The target is a type II toxin-antitoxin system VapC family toxin from an Alphaproteobacteria bacterium.

Target sequence: MKILFDSHALFWFLYGDRRFSKRARAVIEADETISVASAVSVWEFANKFRLGKWPEANHIANFFLETMAEQGMEVLPISAPHAQRAGLIEGAHRDPFDRMLAAQSQIEQMPLVTADPAFKAFGIRTIW

Starting binder sequence: RKIKRRLIRQLEFLLKYIERNSKDDPFSPSSKDYIKFALKRIRRDMERVGSDFEYEVSALLKAVNDGTSAAYIIEMFERLLKRFER

Predicted starting complex, target first:
């Protein structure tokens, strides 16, 4: 089973933050689970770090690719179909990073690891 | 177990990273930052699973912080990995 991380869940997982769900960690650590990180998340980390909005993301913003390889996580690129879906999804959710993650979760049929209940409005499966 | 296999993969990747960046002796500030970031993550996972090897990772972190030579850190790392794989 392939699972997709949202950006905050990925950050908490990599930094050992206690906010990361124990249930989600058990799913991630199962032998059959393949963890996937989106290119959207490195964009979010780097952009928010540069703007001073997420100073704690310094290391993951600068070492994303090394960290993904170290963790054995697949990196999902942004495709034109992903971008089209993200722009067109109906709903009040305005964060373009979250809309992209929801679109990728729908198209690639991967449950999203997220603590944010707002993602349920996109009709995707969530893990927490 | 998957967590032990993951830790071995992380250690192997990090050793290769160190070897590629060892021409800077001691390491460049950028390489040092990444090595410390990765070692802290490995140590936390070892702590979580009750591994005695967390203390050896702490020794590696101190050596990196103290500006110990890359050759010595590589030797420490190789010994840790060899023992952990058993």
């Amino acid at each position: 089973m392939k699972i997709l991380f949202d950006s905050h869940a990925l950050f908490w997982f990599l930094y050992g933050d206690r906010r990361f769900s124990k249930r989600a960690r058990a799913v991630i650590e199962a032998d059959e689970t393949i963890s996937v990180a989106s290119a959207v998340s490195v964009w979010e980390f780097a952009n928010k770090f540069r703007l001073g909005k997420w100073p704690e993301a310094n290391h993951i913003a600068n070492f994303f690719l090394e960290t993904m390889a170290e963790q054995g996580m697949e990196v999902l690129p942004i495709s034109a179909p992903h971008a089209q879906r993200a722009g067109l999804i109906e709903g009040a959710h305005r964060d373009p990073f979250d809309r992209m993650l929801a679109a990728q979760s729908q198209i690639e049929q991967m449950p999203l690891v997220t603590a944010d209940p707002a993602f349920k409005a996109f009709g995707i499966r969530t893990i927490w | 177990r998957k967590i032990k296999r993951r830790l071995i993969r992380q250690l192997e990747f990090l050793l290769k990273y160190i070897e590629r960046n060892s021409k800077d002796d001691p390491f460049s500030p950028s390489s040092k930052d990444y090595i410390k970031f990765a070692l802290k993550r490995i140590r936390r996972d070892m702590e979580r699973v009750g591994s005695d090897f967390e203390y050896e990772v702490s020794a590696l972190l101190k050596a990196v912080n103290d500006g110990t030579s890359a050759a010595y850190i590589i030797e420490m790392f190789e010994r840790l990995l060899k023992r952990f794989e058993r």

All structures and binding changes here come from a computational assessment of each variant's interface, not from measurement.

The first design makes two mutations in the binder's second helix, D33E and F37H, and scores about level with the starting sequence. Asp33 lies against the target's Phe63, whereas the longer Glu33 meets the target's His59 and hydrogen bonds to it through the backbone. Phe37 touches both Tyr15 and His59 of the target, but the smaller, more polar His37 keeps only His59. Gains and losses may cancel, and the starting sequence remains the parent.

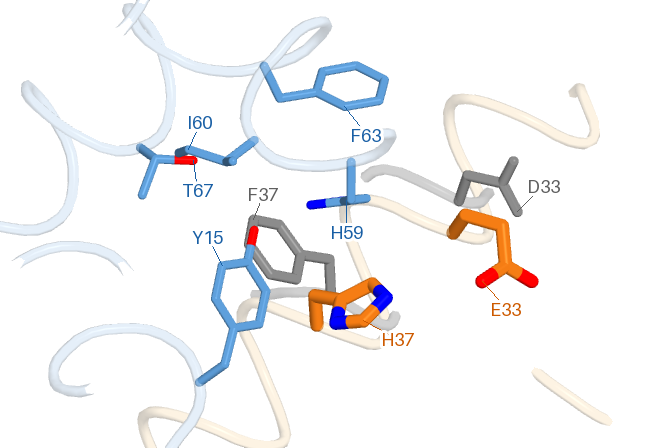
D33E and F37H near the target's Tyr15, His59 and Phe63, with old side chains in gray, new ones in orange and target residues in blue. Each close-up shows one of several predicted models, with close polar atoms joined by dashes; the text goes by what most predictions agree on, which may be fewer bonds.

R9L, in the first helix, is predicted to leave binding essentially unchanged. Neither arginine nor leucine makes a lasting contact with the target from this position. The binder's Arg6 loses its salt bridge to the target's Glu29, at no apparent cost, and the parent sequence stays as it is.

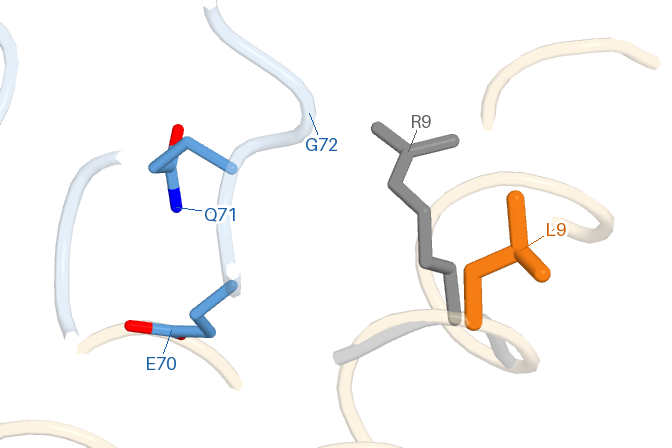
R9L, with the target's Glu70, Gln71 and Gly72.

With Y34W in the second helix, the design performs much like the parent in silico. Tyr34 rests on the target's Phe63 and Glu66 and hydrogen bonds to its Glu70. Tryptophan covers all three and makes its hydrogen bond to the target's Thr67 instead. Elsewhere, the binder's Ser30 settles against Phe63, while its Arg44 leaves the target's Tyr15. The site seems to have room for a larger ring without rewarding it, so tyrosine stays.

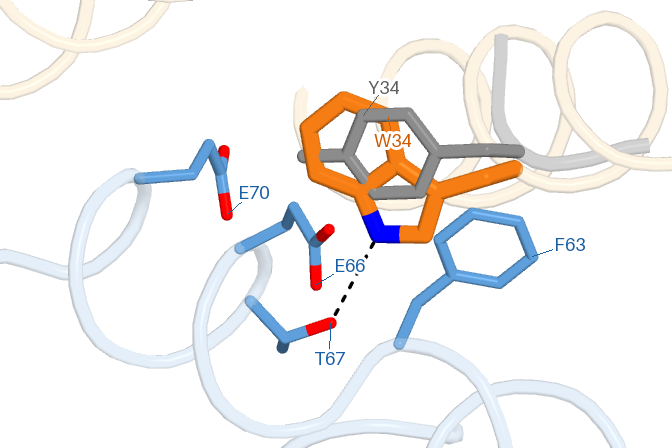
Y34W among the target's Phe63, Glu66, Thr67 and Glu70.

R41V, also in the second helix, is expected to hurt binding severely. Arg41 uses both parts of its side chain: it packs against the target's Leu14 and pairs its positive charge with the target's Glu70. Short, uncharged valine offers neither the reach nor the charge, and it is a poorer helix former. The variant cannot be placed on the target with confidence, so its contacts are unknown, but the result suggests that Arg41 anchors the interface. The mutation is dropped.

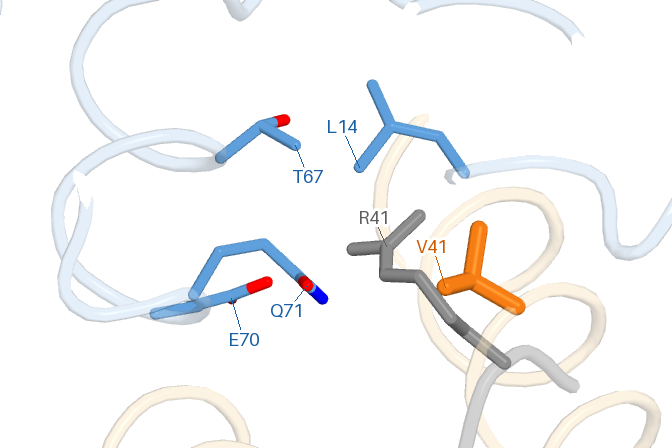
R41V, shown with the target's Leu14, Thr67, Glu70 and Gln71.

The design carrying S30R, in the same helix, is predicted to bind more tightly than the parent. Ser30 only grazes the target's Phe63. Arginine lies against that ring, donates a hydrogen bond to the backbone of the target's Asn62 and forms a salt bridge with its Glu66. A long side chain with a cationic tip suits a surface where an aromatic ring sits near an acid. These gains appear to outweigh the loss of the binder's Lys2 contacts with the target's Glu29 and Ala30. This design becomes the parent sequence.

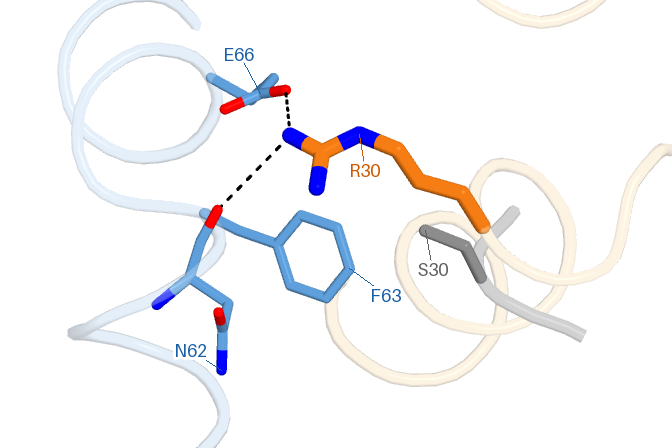
S30R beside the target's Asn62, Phe63 and Glu66.

Combining Q10A in the first helix with Y34F in the second makes no appreciable difference to predicted binding. Both of the original residues hydrogen bond to the target's Glu70, and in this parent Tyr34 also bonds to the backbone of the target's Glu66. All these bonds disappear, but Ala10 still touches Glu70, and Phe34 still rests on the target's Phe63 and Glu66. The binder's Lys2 also recovers contacts along the target's Ile28 to Ala30. The pair is not carried forward.

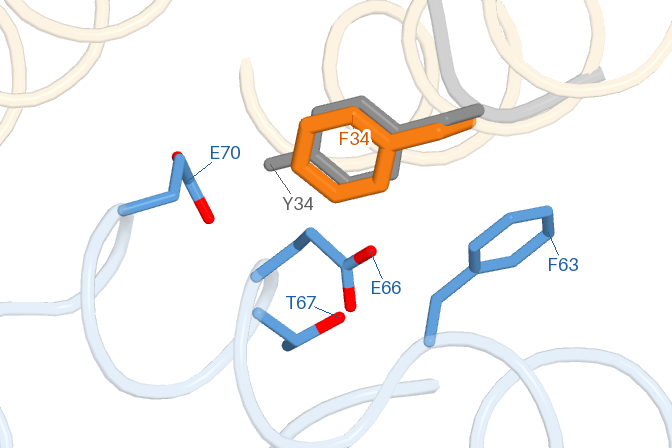
Y34F against the target's Phe63, Glu66, Thr67 and Glu70.

Y34F on its own likewise scores on a par with the parent. Removing the hydroxyl removes the hydrogen bonds to the target's Glu66 and Glu70, while the ring holds its place on Phe63 and Glu66, and the binder's Ala38 comes up against Glu70. The ring therefore seems to matter more than the hydroxyl. A hydrogen bond in a modelled structure need not be a net gain, since both partners could otherwise bond to water. The parent keeps Tyr34.

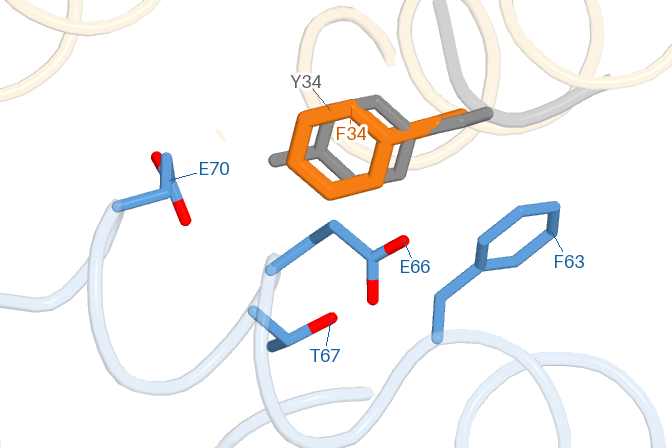
The single mutation Y34F, with the target's Phe63, Glu66, Thr67 and Glu70.

The next design pairs R9H in the first helix with E85K in the fourth, and it outperforms the parent in silico. Where Arg9 has no stable partner, His9 hydrogen bonds to the backbone of the target's Ala69, and the binder's Phe13 regains contact with the target's Glu66. A compact polar ring may meet that backbone better than flexible arginine or nonpolar leucine. Position 85 stays off the target before and after, although its charge reversal could act at a distance on this acidic surface. Neither mutation is tested alone, so the credit cannot be divided. Both enter the parent sequence.

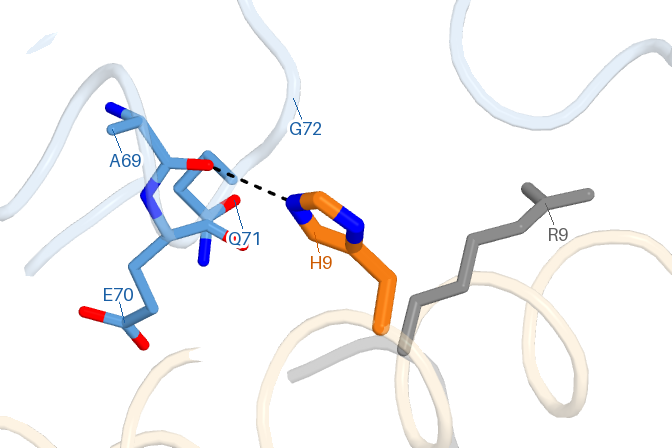
R9H near the target's Ala69, Glu70, Gln71 and Gly72.

Introducing F13W in the first helix together with A38I in the second is computed to be unfavorable. Trp13 covers the same target residues as Phe13, namely Glu66, Ala69 and Glu70, and Ile38 presses on Glu70, which alanine only brushes. Nearby contacts rearrange. The binder's Tyr34 gains hydrogen bonds to the target's Thr67, and its Asp33 moves from the target's Phe63 to His59. Meanwhile, the binder's Arg30 loses both its hydrogen bond to Asn62 and its salt bridge to Glu66. Added bulk may shift the second helix, though either mutation could be responsible. Neither is kept.

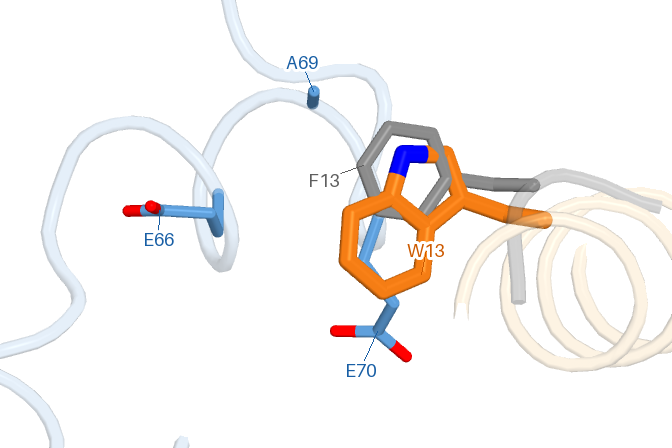
F13W over the target's Glu66, Ala69 and Glu70.

Q10A, now made alone, scores above the parent. Alanine gives up the hydrogen bond from Gln10 to the target's Glu70 but still packs against that residue, and the binder's Arg6 gains a hydrogen bond to the target's Gln71. A small, helix-favoring side chain may let the first helix sit more comfortably. The same mutation showed no predicted benefit alongside Y34F, before His9 and Lys85 were present, so its value appears to depend on the surrounding sequence. Ala10 joins the parent sequence.

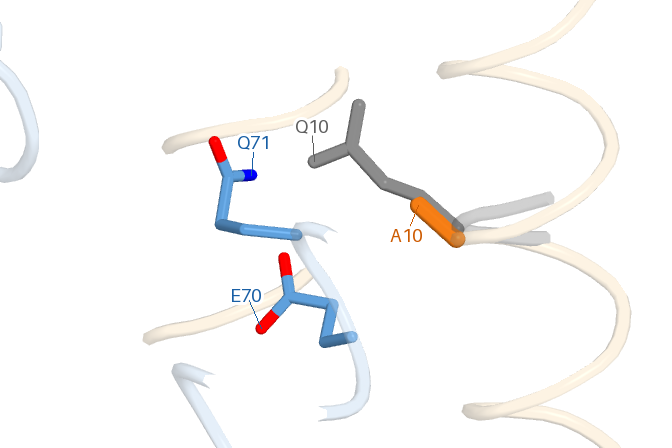
Q10A next to the target's Glu70 and Gln71.

I73L, in the fourth helix, is computed to be neutral. Neither side chain has a stable contact with the target, and exchanging two hydrophobic residues of equal size away from the interface gives little reason to expect a change. The parent retains Ile73.

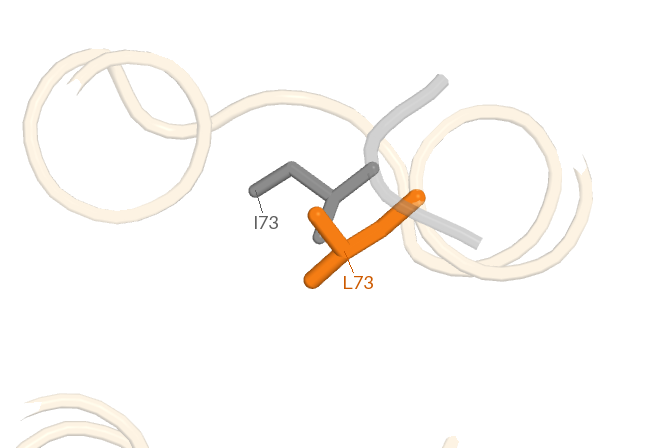
I73L, with no target residue close enough to be drawn.

Y34L underperforms the parent by a wide margin in silico. Leucine still touches the target's Phe63 and Glu66, but the hydrogen bonds from tyrosine to Glu66 and Glu70 are gone. The binder's Arg6 also lets go of the target's Gln71, and its Arg44 of Tyr15. Phenylalanine lacks the same hydroxyl and was tolerated in an earlier parent, as was tryptophan, so the likelier cause is the missing aromatic ring. A broad, flat face probably fits here in a way that a branched aliphatic group cannot. Tyr34 is kept.

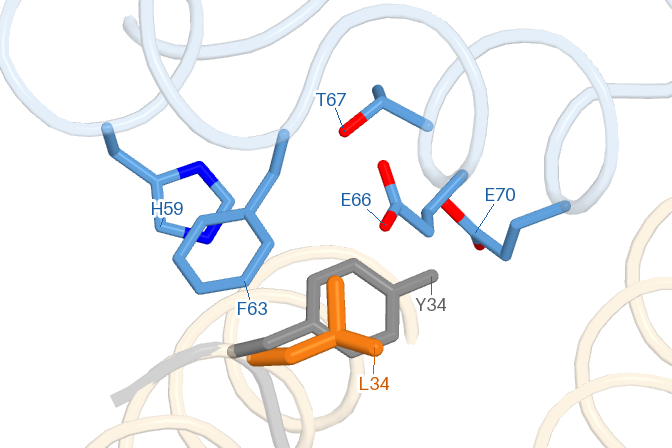
Y34L, surrounded by the target's His59, Phe63, Glu66, Thr67 and Glu70.

A design with I3V, near the start of the first helix, is predicted to bind about as well as the parent. Ile3 makes only glancing contact with the target's Glu29, whereas valine packs against it. The binder's Lys2 adds a contact with the target's Ala30, and its Arg6 loses the hydrogen bond to Gln71. These small exchanges seem to balance, and the mutation is not adopted.

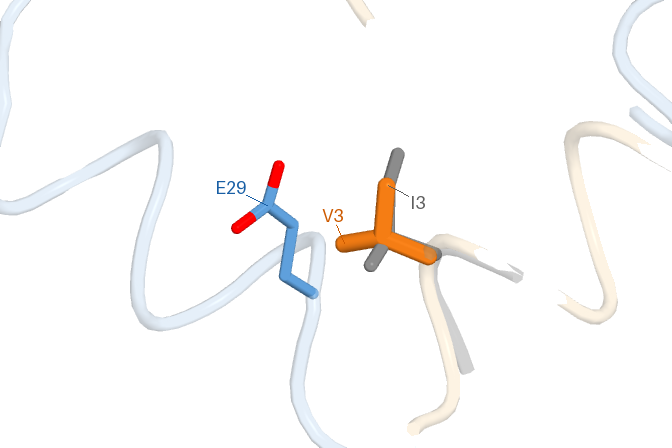
I3V beside the target's Glu29.

Together, R5E and F13N, both in the first helix, are expected to weaken binding greatly. Glu5 loses the salt bridge that Arg5 makes with the target's Asp31 and brings a negative charge to that acidic region. Small, polar Asn13 keeps only Glu70 of the target patch that Phe13 covers, abandoning Glu66 and Ala69. The binder's Tyr17 picks up Glu66, but its Lys2, Arg6 and His9 lose contacts with the target's Ile28, Gln71 and Glu70, respectively. The first helix appears to loosen along its length, and either mutation or both could be the cause. The parent sequence is unchanged.

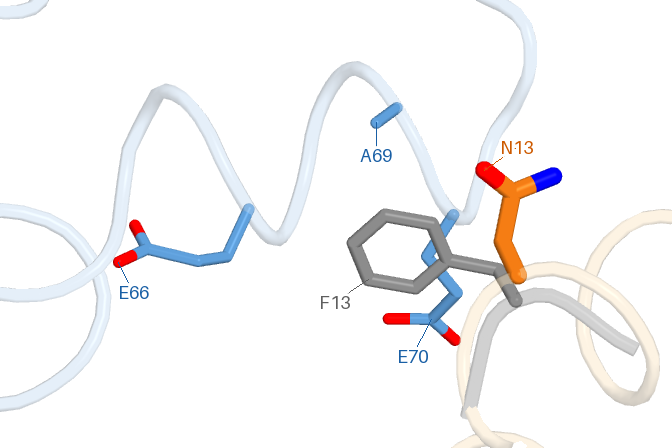
F13N, with the target's Glu66, Ala69 and Glu70.

S31A, in the second helix, neither helps nor hurts in silico. Although it adjoins the binder's Arg30, this position has no persistent contact with the target as serine or as alanine. Neighbors in a helix point in different directions, so one can engage the target while the next does not. Ser31 stays.

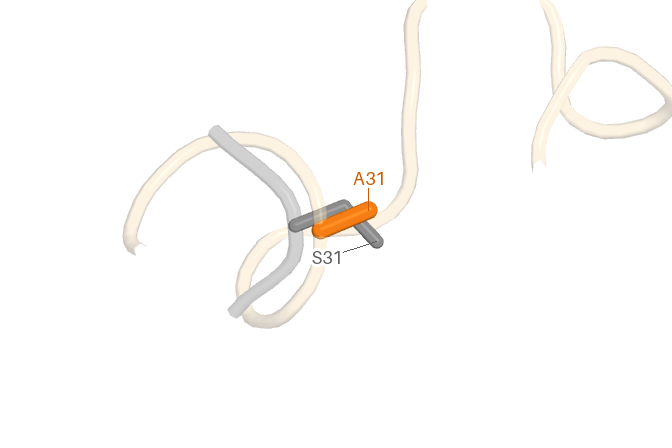
S31A, which has no target residue near enough to show.

With K2N in the first helix, predicted binding again holds steady. Lys2 hydrogen bonds to the backbone of the target's Ile28, Ala30 and Thr33 and lies against its Glu29. The shorter asparagine bonds only to the backbone of Glu29. The binder's Arg6 now packs on Glu29, and its His9 shifts from the target's Glu70 to Gly72. The lysine's network looks substantial but seems replaceable. With no predicted gain, the parent keeps Lys2.

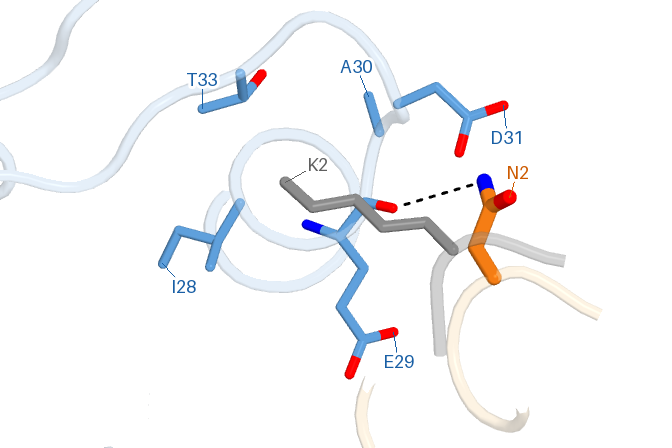
K2N along the target's Ile28, Glu29, Ala30, Asp31 and Thr33.

R5L scores roughly the same as the parent and is not carried forward. Leucine loses the salt bridge to the target's Asp31 and makes no lasting contact in its place, so that ion pair appears dispensable. This suggests that the large predicted loss with R5E and F13N comes from replacing Phe13, from introducing a negative charge at position 5, or from both, rather than simply from removing arginine.

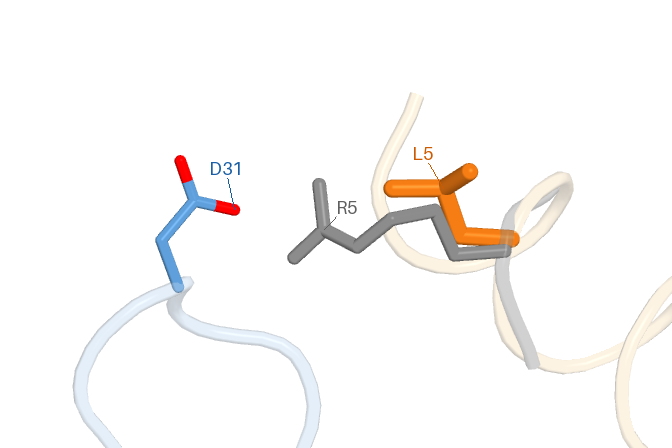
R5L near the target's Asp31.

The best design overall carries R9H, Q10A, S30R and E85K. It is predicted to bind far more tightly than the starting sequence, and its interface is modelled with confidence.

Final binder sequence: RKIKRRLIHALEFLLKYIERNSKDDPFSPRSKDYIKFALKRIRRDMERVGSDFEYEVSALLKAVNDGTSAAYIIEMFERLLKRFKR

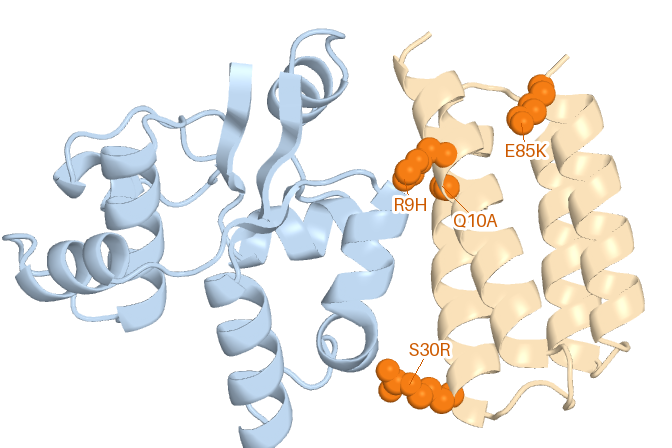
The final complex, with the target in pale blue, the binder in pale orange and the side chains that differ from the start as orange spheres.

The predictions favor a binder whose first two helices cover the target's Phe63, Glu66, Ala69 and Glu70 and extend to its Leu14 and Tyr15. On the binder's second helix, they favor arginine at position 41, bridging Leu14 and Glu70, and arginine at position 30, spanning Asn62, Phe63 and Glu66. Position 34 calls for an aromatic ring, with tyrosine, phenylalanine and tryptophan performing alike. On the first helix, the favored arrangement is phenylalanine at 13, alanine at 10 and histidine at 9, the last supported only in combination with Lys85.

The changes computed to be most costly are valine at 41, leucine at 34, and glutamate at 5 paired with asparagine at 13. Enlarging positions 13 and 38 together is also disfavored. Binder positions 2, 3, 31 and 73 accept the substitutions tried, and position 5 accepts leucine, so the predictions favor preserving the central arginines and aromatic rings over pursuing contacts at the edge of the interface.